# Side-chain swaps in a nanobody against ribonuclease P protein

The target is the ribonuclease P protein component from the Solemya velesiana gill symbiont: MTAVKARFPRSSRLLKPAEFSRVFERPGKSVDNCFTVFYRSNDLEGPRLGLAISKKNVRRAVDRNLIKRLIRESFRIRQPQLGGLDIIVMARRNLPIGDRSALRDSLDKHWSNLVKRNKKR

The starting binder is a 124-residue nanobody: QVQLVESGGGLVQAGGSLTLSCVASGRISDDYYMGWFRQAPGKEREFVAAILLSIGNTNYADSVKGRFTISRDDAKNTVYLQMNSLKPEETAVYYCAAVHFLADNILSGKYDYWGQGTQVTVSS

Predicted complex (target, then binder):
Amino acid sequence: MTAVKARFPRSSRLLKPAEFSRVFERPGKSVDNCFTVFYRSNDLEGPRLGLAISKKNVRRAVDRNLIKRLIRESFRIRQPQLGGLDIIVMARRNLPIGDRSALRDSLDKHWSNLVKRNKKR
Amino acid sequence: QVQLVESGGGLVQAGGSLTLSCVASGRISDDYYMGWFRQAPGKEREFVAAILLSIGNTNYADSVKGRFTISRDDAKNTVYLQMNSLKPEETAVYYCAAVHFLADNILSGKYDYWGQGTQVTVSS
Repeated sequence: MTAVKARFPRSSRLLKPAEFSRVFERPGKSVDNCFTVFYRSNDLEGPRLGLAISKKNVRRAVDRNLIKRLIRESFRIRQPQLGGLDIIVMARRNLPIGDRSALRDSLDKHWSNLVKRNKKR
Repeated sequence: QVQLVESGGGLVQAGGSLTLSCVASGRISDDYYMGWFRQAPGKEREFVAAILLSIGNTNYADSVKGRFTISRDDAKNTVYLQMNSLKPEETAVYYCAAVHFLADNILSGKYDYWGQGTQVTVSS
């Protein structure tokens, strides 16, 4: 079941400012109380993930690191289904940092929304 | 309500530099882009640059990349546009504007708040 403990490879990351800018320019959007998820088609074989977990929205560094970890883990599980999307996950100011189950459920719903919207033509 | 006030416009020779400022009266949410559009005589208003207040991500029109820099000072509720290597065709009224980050297309002129504009004239 834990067939893959593979790292989150660099090829699956949005790292450069220009890559973030491209998504933010004309994004698809999925929004709830925990996260705002922006996405845009990338013409690649697979998805790439960028994280926007600001100090203004999540004050403590330990909390930001926890949130980043949860997002990356959730992304890895759904990666085969997401297709060629560049995706940015932004933390909302009021997310329930102490409720990992709520955060995971929120992320799963976002991924499902992206899969559905990516299939619509 | 949010009011945007531009300053720093003026006359400059081609190749010169100018810094525009935009002060937001009242508190604008971090969930907004603040940025700049410009309108030359007889032309439509066009996007120049914007910065997302929550994370500092920037977007630029292709025509100004490498020459213009947008920045912010959160303590002063101010956004700056540093314009270098100015060209005569950049003569225009420059407008500060703000839009929610959930906007469909930040390059469009469908922004929620607009300033009055400040004239920039680049002489040859």

Residues are numbered sequentially along each chain, not by an antibody scheme. The target site has a nonpolar core of F20, F24, V31, F38, A52 and M90, alongside polar S21, acidic E25, and basic R26, K29 and K56. The nanobody's CDR2 loop lies across target S21, F24, A52 and M90, while CDR3 reaches target E25, K29, V31 and F38.

Every structure and binding outcome here is computed, and none is measured. Each mutant is built on the best design so far, the incumbent, and compared with it.

## L107->R

Applied to the starting design, L107->R is predicted to strongly disfavor binding. Binder L107 rests against target E25, so arginine looks like a natural charge partner. Yet the mutant cannot be placed reliably on the target, leaving the loss unexplained. Leucine stays.

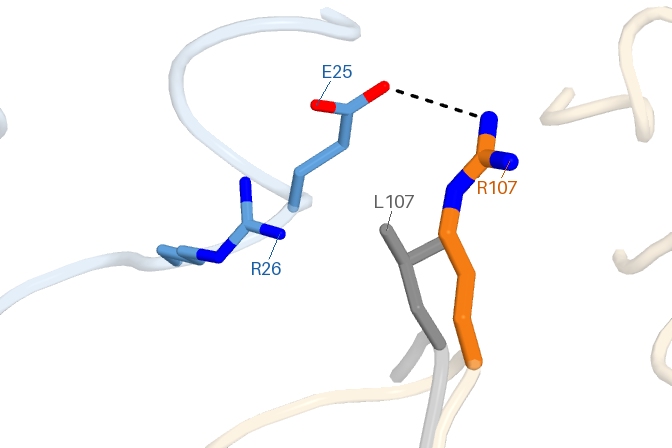
L107->R near target E25 and R26, with the old side chain gray, the new one orange and target residues blue. Each close-up shows one of several predicted models, with close polar atoms joined by dashes; a bond that most other predictions lack is treated as absent in the text.

## N59->H + A103->F

With N59->H + A103->F, the modelled interface binds far worse. Binder N59 hydrogen-bonds to the backbone of target S21, while A103 only grazes target P27 and K29. The mutant has no dependable pose, and neither swap can be blamed alone. Both are dropped.

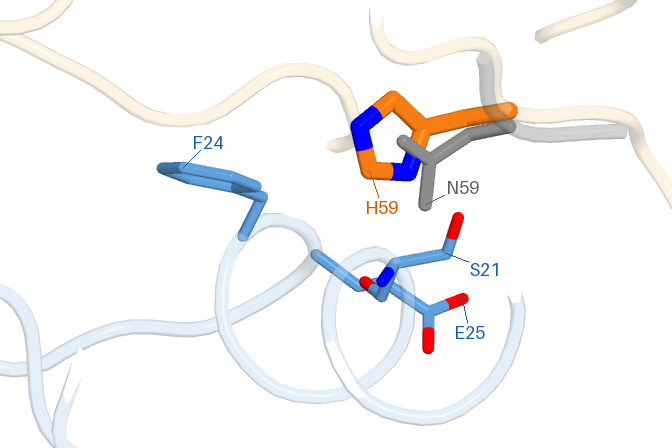
N59->H beside target S21, F24 and E25.

## N57->F

The predicted effect of N57->F on binding is unfavorable. Binder N57 hydrogen-bonds to target S21 and leans on F24. Phenylalanine gives up that bond and may be too bulky, though its placement is uncertain. The incumbent stands.

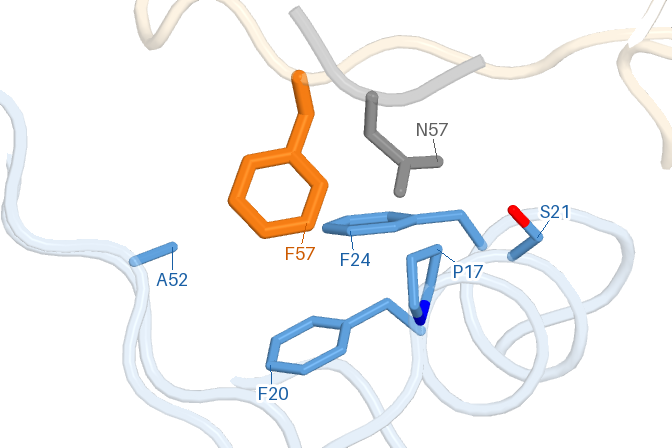
N57->F among target F20, S21, F24 and A52.

## N57->V

Applied to the incumbent, N57->V favors predicted binding. Valine also gives up the hydrogen bond, but it nestles against target F20 as well as S21 and F24. A compact nonpolar group probably suits this aromatic patch better than an amide. This mutant becomes the incumbent.

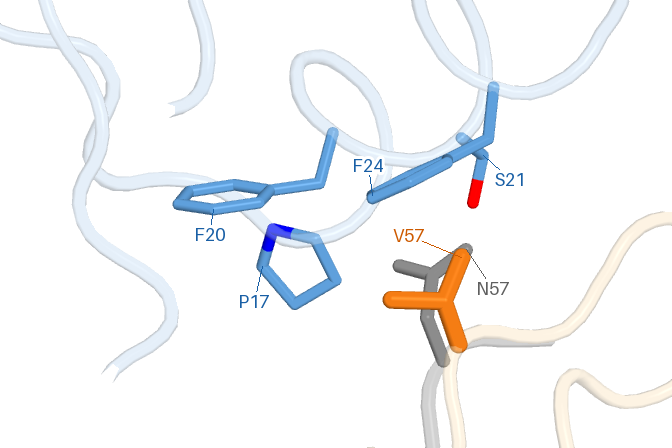
N57->V with target P17, F20, S21 and F24.

## L53->M + N59->E

The L53->M + N59->E mutant is expected to bind far worse. In the incumbent, L53 only brushes target K56, and N59 bonds to the backbone of target S21. Glutamate could be repelled by nearby target E25, but no trustworthy pose emerges and the swaps are not separated. Neither is kept.

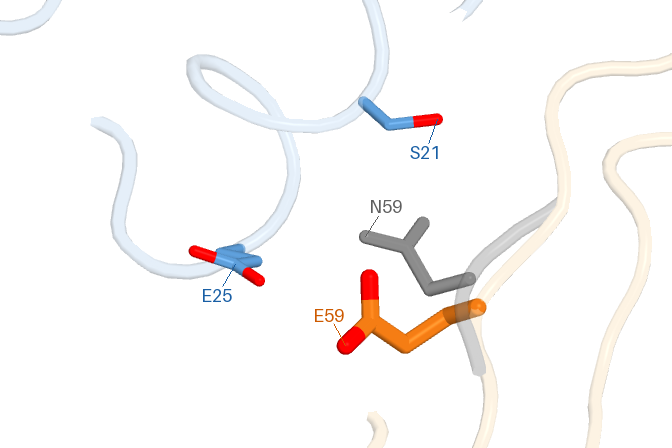
N59->E near target S21 and E25.

## L102->G

For L102->G, the computed effect on binding is unfavorable. Glycine preserves the backbone hydrogen bond to target K29 but loses leucine's packing against K29, V31 and F38. Binder I55 also parts from target M90. The backbone bond apparently cannot substitute for side-chain coverage, and leucine stays.

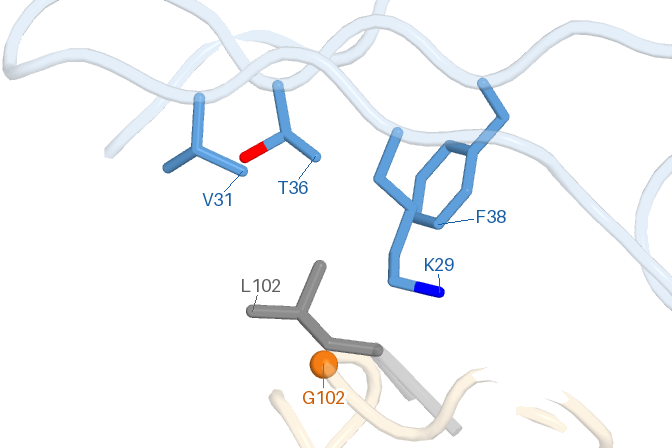
L102->G with target K29, V31, T36 and F38.

## L107->V

Introducing L107->V is predicted to disfavor binding. The shorter valine hardly reaches target E25, and neighboring binder I106 loses its backbone-to-backbone hydrogen bond with that residue. Reach at 107 may help seat this part of CDR3. The swap is discarded.

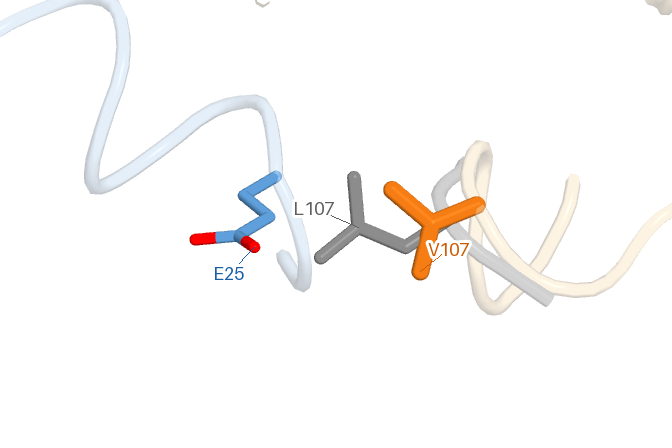
L107->V beside target E25.

## S54->I

With binder S54->I, the modelled interface binds better. The serine makes only glancing contact with target S54, K56 and M90. Isoleucine packs against them and adds a backbone hydrogen bond to target S54, while binder L53 gains one to target K56. Filling this space plausibly steadies the loop, and I54 joins V57 in the incumbent.

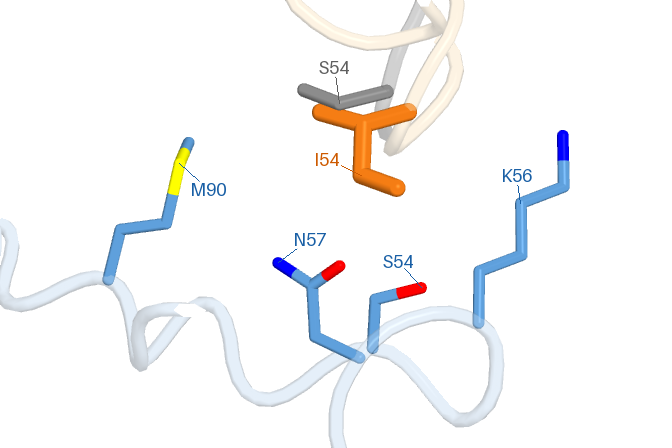
Binder S54->I among target S54, K56, N57 and M90.

## I54->F + L102->F

The predicted effect of I54->F + L102->F on binding is strongly unfavorable. Binder I54 already fits against target S54, K56 and M90, and L102 against target K29, V31 and F38. Rigid rings might overfill either spot, but without a reliable pose that remains a guess. Both swaps are dropped.

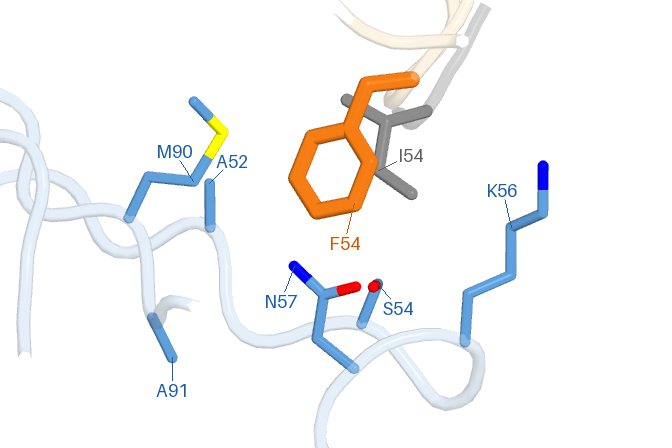
Binder I54->F near target A52, S54, K56 and M90.

## I54->V + V57->F

Applied together, I54->V + V57->F disfavor computed binding. Binder V54 keeps the backbone bond to target S54 but packs only against M90. Binder F57 touches target F20 and F24 without S21, and L102 loses target F38. Either size change could loosen the fit, and the incumbent stands.

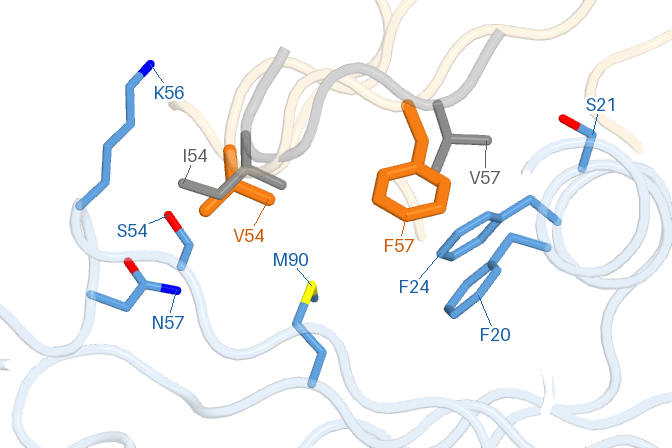
I54->V + V57->F with target F20, S21, F24, S54, K56 and M90.

## F101->G

The F101->G mutant is expected to bind far worse. The binder's ring lies against target F38 and M90, whereas glycine scarcely meets F38. Binder L53 also loses its backbone bond to target K56. Removing the side chain probably leaves a gap and a floppier loop, and F101 stays.

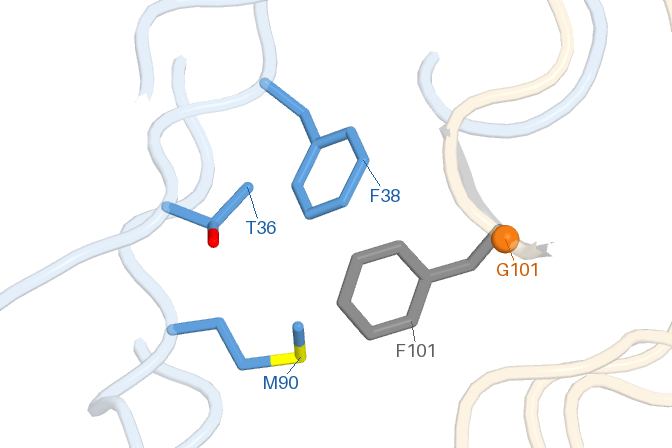
F101->G beside target T36, F38 and M90.

## Y33->F + V57->G

For Y33->F + V57->G, the computed effect on binding is strongly unfavorable. Binder Y33 only skims target F24, while V57 covers target F20, S21 and F24. Losing valine's packing is a plausible cause, but the pose is uncertain and tyrosine's hydroxyl disappears too. Neither swap carries forward.

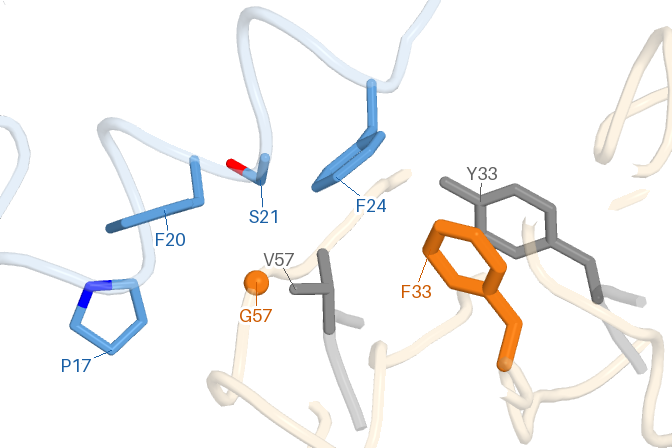
Y33->F + V57->G near target P17, F20, S21 and F24.

## N59->D

On its own, N59->D is predicted to strongly disfavor binding. Aspartate matches asparagine's size but cannot donate a side-chain hydrogen bond to the backbone of target S21, and it brings negative charge near E25. No reliable pose confirms either explanation, but this single swap shows that the position is sensitive. N59 stays.

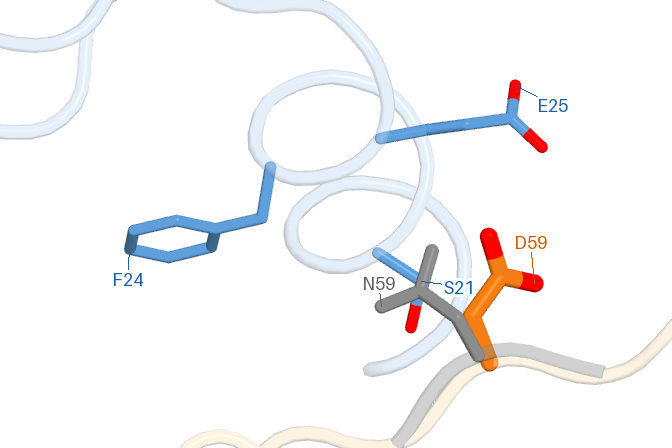
N59->D laid onto the incumbent's pose, with target S21, F24 and E25.

## L52->E + N59->H

With L52->E + N59->H, the modelled interface binds far worse. Binder L52 sits against target F24, an unwelcoming neighbor for a charge, and histidine replaces the amide that bonds to target S21. Either could matter, and the mutant's placement is unresolved. Both are discarded.

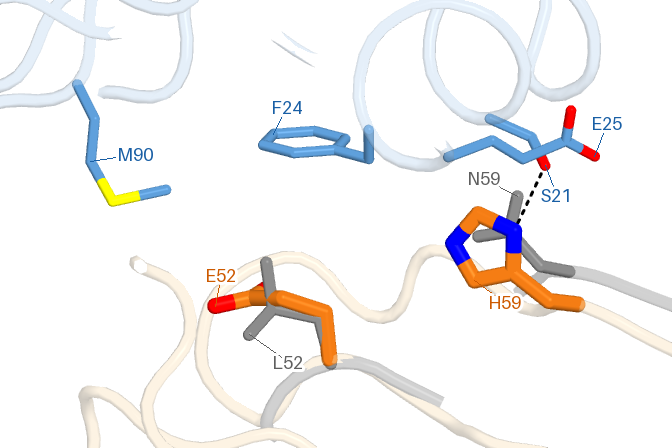
L52->E + N59->H among target S21, F24, E25 and M90.

## F101->D

The predicted effect of F101->D on binding is strongly unfavorable. A carboxylate replaces the ring that covers target F38 and M90, and no convincing pose results. Burying charge against these nonpolar residues is probably costly. The incumbent is unchanged.

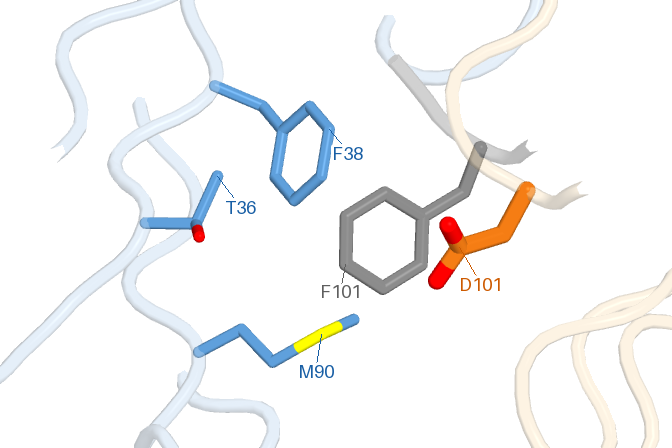
F101->D near target T36, F38 and M90.

## Y33->W + L107->R

Applied to the incumbent, Y33->W + L107->R favors predicted binding. Tryptophan packs against target F24, which tyrosine hardly reaches. Arginine keeps contact with target E25 and adds a salt bridge. Binder N59 trades its packing and backbone contact at target S21 for hydrogen bonds to S21 and E25.

L107->R alone fares far worse in the starting design, so context evidently matters. With W33, I54 and V57 all now present, neither new swap can take sole credit. The pair enters the incumbent.

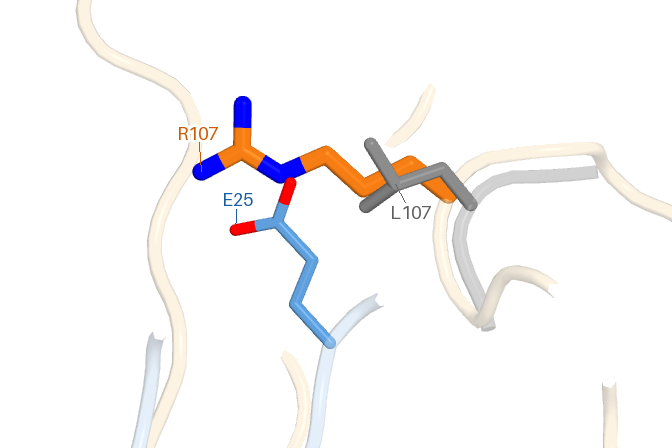
L107->R beside target E25.

## F101->N

The F101->N mutant is expected to bind about as well as the incumbent. Asparagine still packs against target F38, though it loses M90. Given the glycine and aspartate results, a neutral side chain that reaches F38 may be enough. With no clear gain, F101 stays.

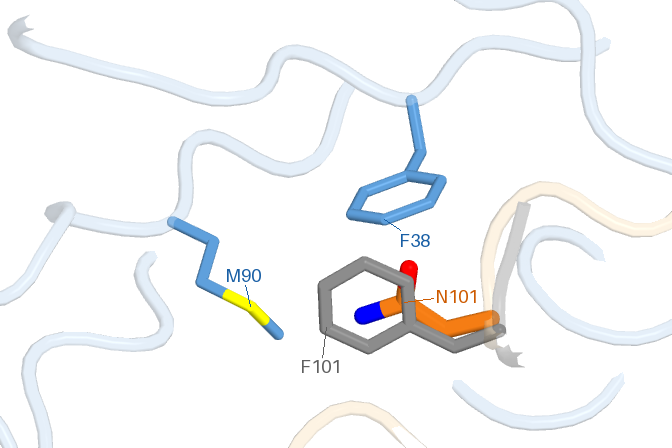
F101->N with target F38 and M90.

## The resulting design

The best design carries Y33->W + S54->I + N57->V + L107->R. Its interface is confidently modelled, and it is predicted to bind far better than the start.

Its sequence is: QVQLVESGGGLVQAGGSLTLSCVASGRISDDYWMGWFRQAPGKEREFVAAILLIIGVTNYADSVKGRFTISRDDAKNTVYLQMNSLKPEETAVYYCAAVHFLADNIRSGKYDYWGQGTQVTVSS

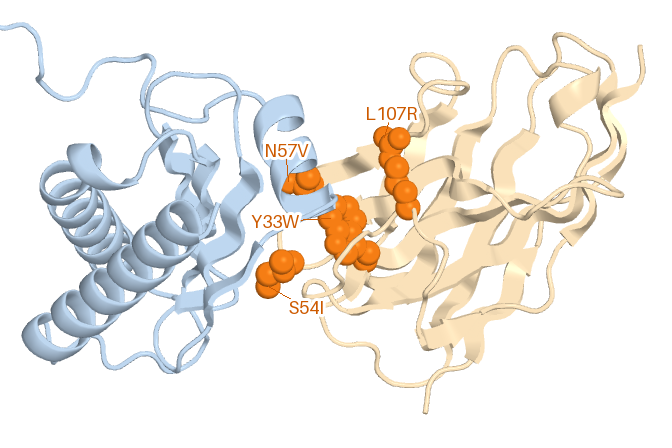
The whole final complex, with the target pale blue, the binder pale orange and side chains that differ from the start as orange spheres.

## What this target wants

The predictions favor nonpolar side chains sized to their sites. Binder V57 fits target F20 and F24, with W33, L52 and I55 also gathered around F24. Binder I54 fills the space by target M90 and K56, and L102 covers target V31 and F38. Position 101 appears to need an uncharged side chain against target F38, with phenylalanine and asparagine faring similarly.

Around this core, the favored design keeps a neutral amide at binder 59 for target S21 and E25. It has a long side chain at 107 to reach target E25, with arginine favored only in the design that also holds W33, I54 and V57. Salt bridges from binder D30 and D74 to target K56, and from binder D104 to target K29, persist but are untested.

The predictions argue against glycine at binder 101 or 102, aspartate at 59 or 101, phenylalanine at 57 and valine at 107. Every mutant that replaces binder N59 fares far worse, although only aspartate is tested alone.